# Substitutions in a nanobody against a plant phosphoribohydrolase

The target is cytokinin riboside 5'-monophosphate phosphoribohydrolase from Mesangiospermae.

Target sequence: MHQRKAEMARHSDAFIALPGGYGTLEELLEVITWAQLGIHNKPVGLLNVDGYYNSLLAFIDKAVEDGFIQPYQRHIFVSAPNAKDLVQKLEVI

Starting nanobody, numbered sequentially along the chain: QLQLVESGGGLVQAGGSMRLSCAASRNIADYYVGWHRQAPGKQRELVAKIFRDSTNYADSVKGRFTISRDNTKNTVYLQMNSLKVEDTAVYYCAAYDYYKNELYWGQGTQVTVSS

Predicted complex (target, then binder):
Amino acid sequence: MHQRKAEMARHSDAFIALPGGYGTLEELLEVITWAQLGIHNKPVGLLNVDGYYNSLLAFIDKAVEDGFIQPYQRHIFVSAPNAKDLVQKLEVI
Amino acid sequence: QLQLVESGGGLVQAGGSMRLSCAASRNIADYYVGWHRQAPGKQRELVAKIFRDSTNYADSVKGRFTISRDNTKNTVYLQMNSLKVEDTAVYYCAAYDYYKNELYWGQGTQVTVSS
């Protein structure tokens, strides 16, 4: 089994989750939790190339609807289908 | 669907002041709103942003520019003081609706600072 390298892009302005597997999901959720705890104030982005993360986003939205995630916690991250659109959203939040 | 119209740009001497307005076609009280600018031959950059009572500024304009809003007029302002030649650019308003995950842009307004 080939292990896909987890991809979280980090720089001074934002954290960005690239398409990836279980390790990427773990890092994404960890970074979201850090933001909730006030450990960092950087925006968090999810690069949703070719709809790769559509099912994850739908699950998170259902968790908000069902009350497991508060609406303000959902605001911690944004998504976009390409890097240009994602950066534009990250800049204004 | 959301329309953003920037106004207030023009020619101003260095050291002068100018106020830009971004008028929205409907209520944007819960939107993230930013002012961006693009100088000739450069990439567009964030200048200032506002969400509810929270504001943030690029280092190059901090202390000189103030972003504010009037929700009764659906308008966001950028007060620009102590203007420099390097502030010359087209200024764009952007508004992000996080519920719909949609980012809207205005057409831009030209600001020219002469020495």

All structures and binding effects described here are computed, and none has been measured.

## CDR3 and its neighbors in CDR1

Step 1. What do G34L in the binder's CDR1 and N101Q and L103Y in CDR3 do together?

Prediction: The modelled interface deteriorates. Originally, N101 hydrogen-bonds to target S79 and K89, L103 rests against Q88 and K89, and G34 grazes V92. The larger replacements may crowd the interface, but the variant cannot be placed reliably, and no single substitution can be blamed.

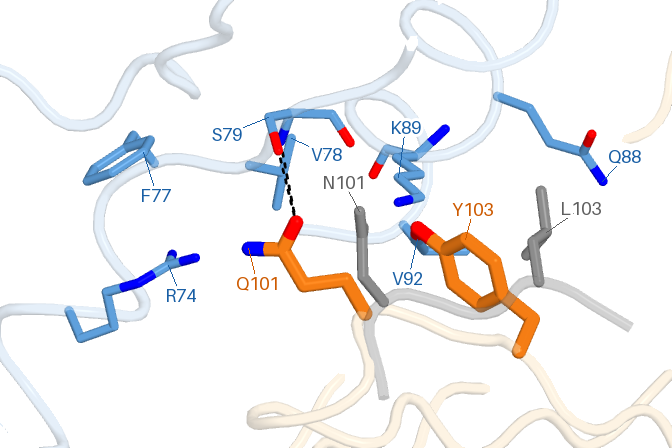
N101Q and L103Y near target S79, Q88 and K89, with old side chains gray, new ones orange and target residues blue. Throughout, dashed lines are the polar contacts of just the one model drawn; the discussion ignores those that don't recur across predictions.

Step 2. How does N101S fare alone?

Prediction: It is harmful, and the binding geometry becomes uncertain. Serine is polar but shorter than asparagine, so it may be unable to bridge target S79 and K89.

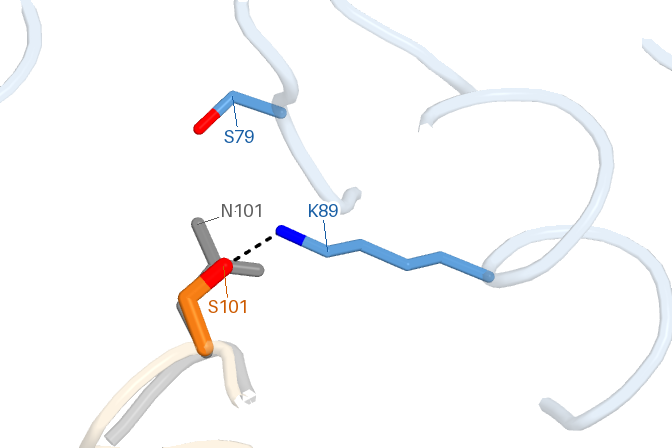
N101S beside target S79 and K89.

Step 3. What follows from V33T with Y98D?

Prediction: The pair is deleterious, leaving no dependable pose. Binder V33 only brushes target V92, whereas Y98 lies against H75. Trading that ring for a short acid may sacrifice packing, although V33T could also contribute.

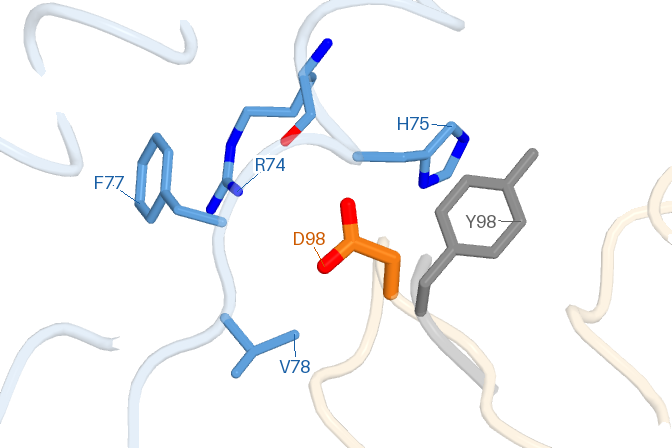
Y98D near target H75 and V78.

Step 4. What is the effect of Y96Q?

Prediction: The variant is a poorer predicted binder, with no clear placement. Binder Y96 nestles among target V78, K89, V92 and I93. This largely nonpolar patch probably suits a hydrophobic side chain better than glutamine's amide.

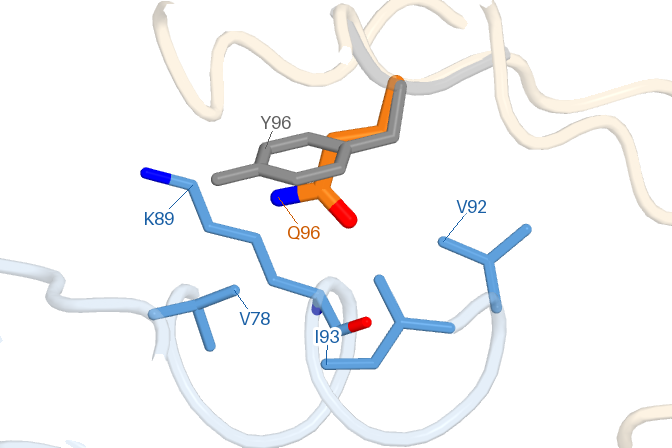
Y96Q, overlaid on the earlier pose, among target V78, K89, V92 and I93.

Step 5. How does the loop respond to Y99P?

Prediction: The substitution is harmful, and the pose is unresolved. Binder Y99 hardly reaches target H75, so lost contact explains little. Proline restricts the backbone and removes its amide hydrogen, which may distort CDR3.

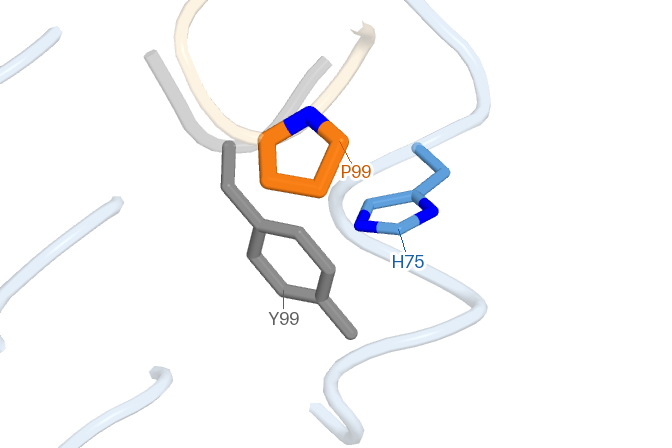
Y99P beside target H75.

Step 6. What about Y98N by itself?

Prediction: This design is inferior by the score and has no trustworthy pose. Asparagine probably cannot cover target H75 as tyrosine does. Since it is uncharged, the loss in step 3 need not reflect aspartate's charge.

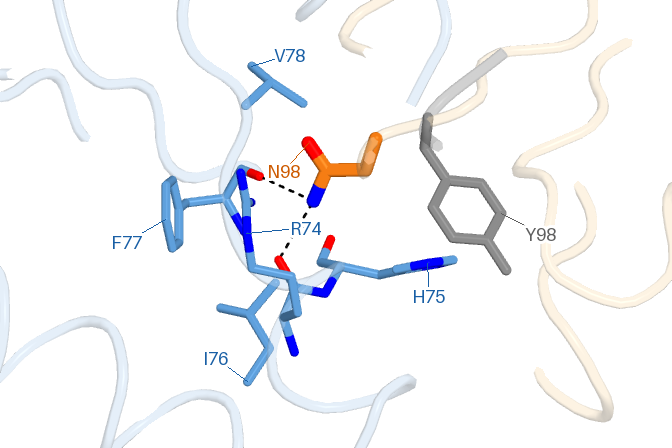
Y98N near target H75, I76 and V78.

Step 7. What does V33I change?

Prediction: It is neutral, and the starting sequence remains the working design. The binder's faint contact with target V92 gives way to no persistent contact, suggesting that this side chain contributes little directly.

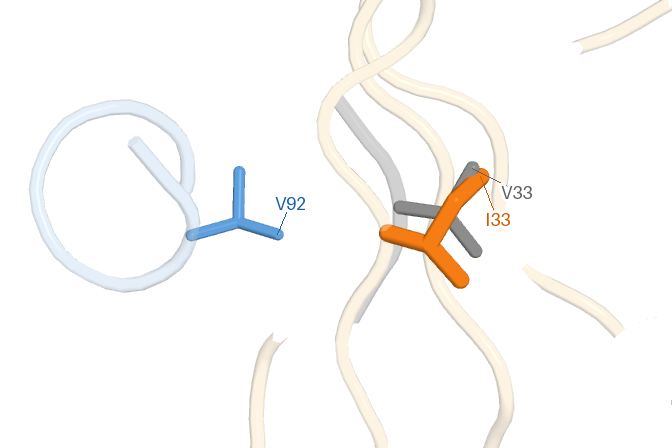
V33I near target V92.

## CDR2 and the target's last helix

Step 8. What happens with K49H and L103D?

Prediction: The modelled interface deteriorates, and no reliable arrangement emerges. Binder K49, in CDR2, hydrogen-bonds to the backbone of target E91 and I93 and leans on V92. Histidine may lack that reach, while aspartate removes the hydrophobic surface that L103 offers target Q88 and K89. Either could be responsible.

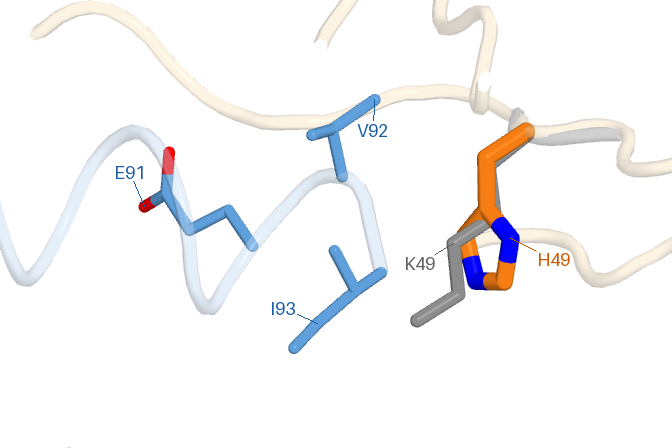
K49H, overlaid on the earlier pose, beside target E91, V92 and I93.

## Around target H75

Step 9. How does Y98R compare with the working design?

Prediction: It is a far better predicted binder, and Y98R is carried forward. Arginine preserves the packing against target H75, and its backbone now hydrogen-bonds to that residue. Its long, flexible side chain may maintain contact while letting the loop settle more favorably, though one added bond may not explain so large a gain.

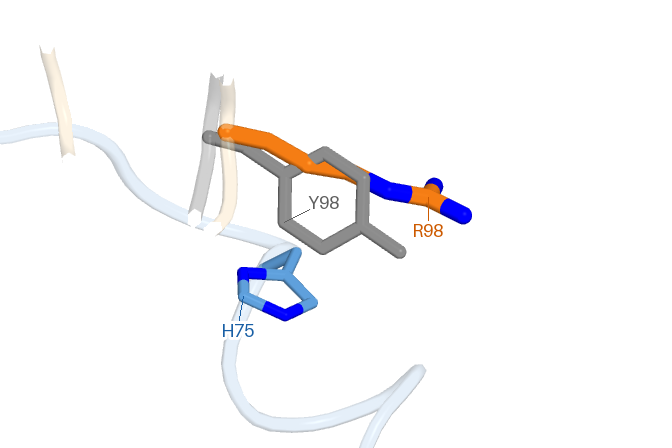
Y98R beside target H75.

Step 10. What comes of combining Y32A and R98S?

Prediction: The combination is strongly deleterious, with no credible pose. Binder Y32 covers target V92 and I93, while R98 engages H75. Shortening both plausibly strips packing from two parts of the site, in unknown proportions.

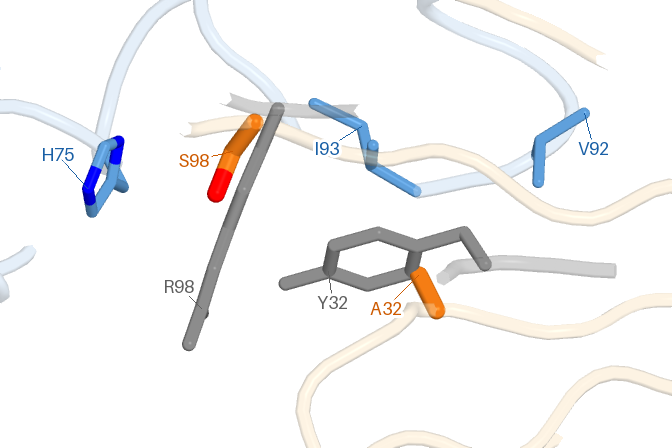
Y32A and R98S with target H75, V92 and I93.

Step 11. How does R98L alone behave?

Prediction: It is harmful. Leucine still sits against target H75, but the backbone hydrogen bond disappears. Because leucine has the same backbone groups as arginine, the side chain probably influences how the loop is positioned.

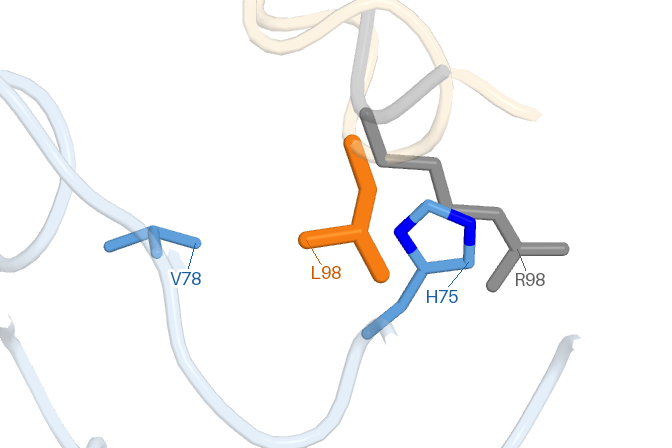
R98L near target H75 and V78.

Step 12. What do V33T, N56S and R98Y do together?

Prediction: The result is far inferior by the score, and its placement is uncertain. Binder V33 scarcely meets the target, and N56 in CDR2 makes no lasting contact. Undoing step 9 at target H75 is the likeliest cause, although it is not isolated here.

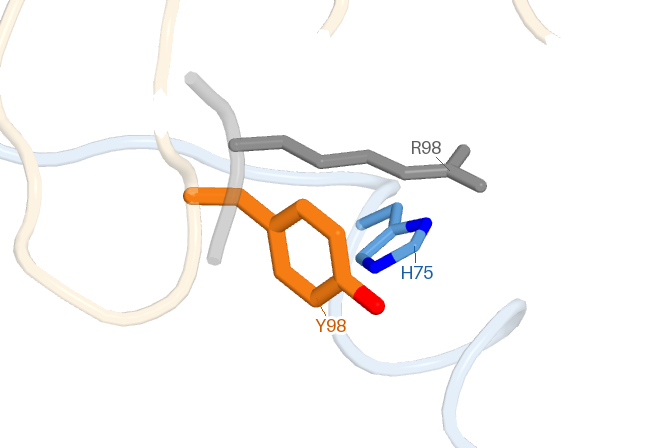
R98Y beside target H75.

## The surface from target V92 to H75

Step 13. What is the effect of V33I with G34Y?

Prediction: The modelled interface deteriorates sharply, leaving no convincing pose. Both original residues only skim target V92. V33I alone is neutral in step 7, so suspicion falls on G34Y, whose ring may not fit where glycine has no side chain.

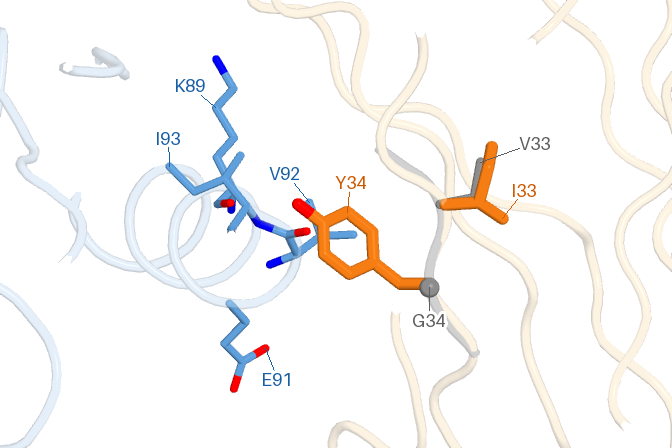
V33I and G34Y, overlaid on the earlier pose, near target E91, V92 and I93.

Step 14. How do R98K and L103D fare as a pair?

Prediction: They are very harmful, and the complex is poorly defined. Lysine retains the positive charge of R98, which faces target H75. Aspartate is the more drastic change, putting a short acid where leucine meets target Q88 and K89. L103D also features in step 8, which implicates it without proving the case.

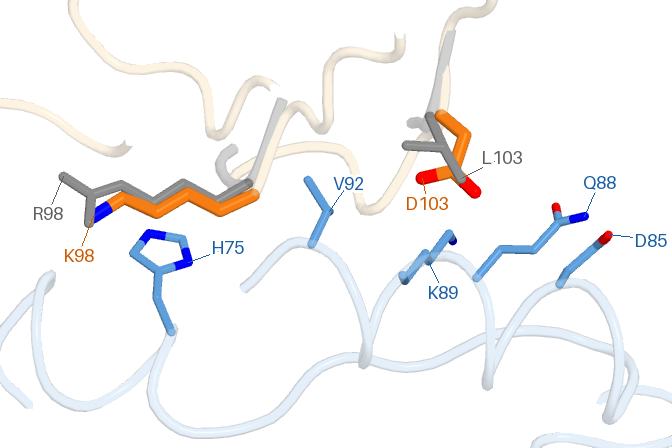
R98K and L103D, overlaid on the earlier pose, with target H75, D85, Q88 and K89.

Step 15. What follows from Y31L, Y32H and Y96L?

Prediction: The set is beneficial, and all three join the working design. Binder position 31 makes no stable target contact before or after. H32 keeps the packing against target V92 and I93, while L96 retains K89, V92 and I93 but gives up V78. Unlike glutamine in step 4, leucine keeps this position hydrophobic.

Elsewhere, binder framework residue H36 gains a hydrogen bond to target E91, and R98 gains bonds to the backbone of target H75 and I76. Binder K49 loses its bond to the I93 backbone. Smaller side chains may let the nanobody reseat itself, but the credit belongs to the set.

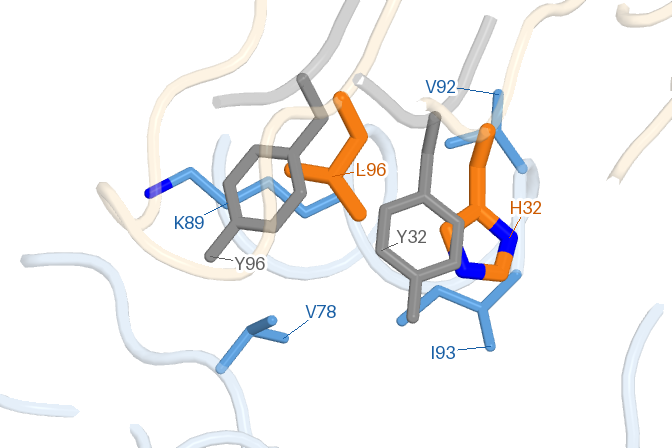
Y32H and Y96L among target V78, K89, V92 and I93.

Step 16. What happens when R98K accompanies Y99R?

Prediction: The modelled interface improves, and both substitutions are kept. Like R98 just before it, K98 hydrogen-bonds to the backbone of target H75 and touches I93. It adds packing against V78, but loses the bond to I76 and the one from its own backbone to H75. R99 lies against H75, as Y99 does by this stage.

These exchanges do not clearly explain the gain. They do show that lysine can be accommodated at position 98, which adds to the suspicion of L103D in step 14.

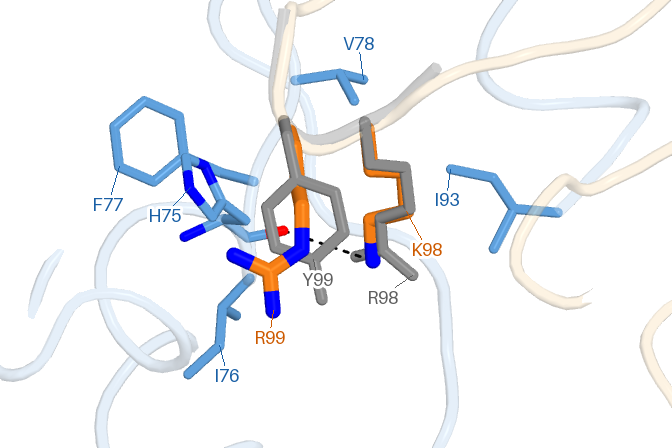
R98K and Y99R near target H75, I76, V78 and I93.

Step 17. What do L96Y and R99P do?

Prediction: They make a much poorer predicted binder, whose orientation is unclear. Beforehand, L96 contacts target K89, V92 and I93, and R99 contacts H75. Tyrosine occupies position 96 in earlier working designs, whereas proline at 99 is harmful alone in step 5. Proline is therefore the stronger suspect, though tyrosine may no longer fit its altered surroundings.

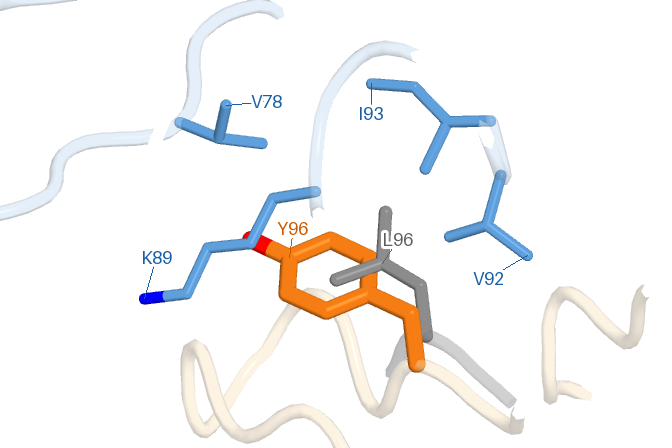
L96Y among target V78, K89, V92 and I93.

## The whole interface

The best design comes from step 16 and is a far better predicted binder than the start. It carries Y31L, Y32H, Y96L, Y98K and Y99R.

Final sequence: QLQLVESGGGLVQAGGSMRLSCAASRNIADLHVGWHRQAPGKQRELVAKIFRDSTNYADSVKGRFTISRDNTKNTVYLQMNSLKVEDTAVYYCAALDKRKNELYWGQGTQVTVSS

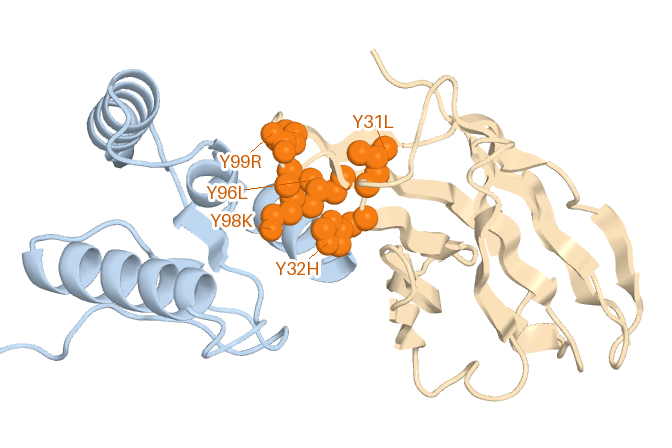
The final complex, with the target pale blue, the binder pale orange and side chains that differ from the start as orange spheres.

The predictions favor covering target V92 and I93 with a ring at binder position 32 and a hydrophobic side chain at 96, histidine and leucine in the best combination. Near target H75, they favor a long, positively charged residue at 98 that can both pack and hydrogen-bond. Arginine there gives the clearest isolated gain, and lysine works alongside R99.

The favored design also keeps N101 bridging target S79 and K89, K49 reaching the E91 backbone, and hydrophobic L103 against Q88 and K89. Its framework contributes H36 and L46 at target E91, and W105 at Q88.

Single substitutions argue against glutamine at 96, asparagine or leucine at 98, proline at 99 and serine at 101. Bulk at 34 and aspartate at 103 also look worth avoiding, although that evidence comes only from combinations.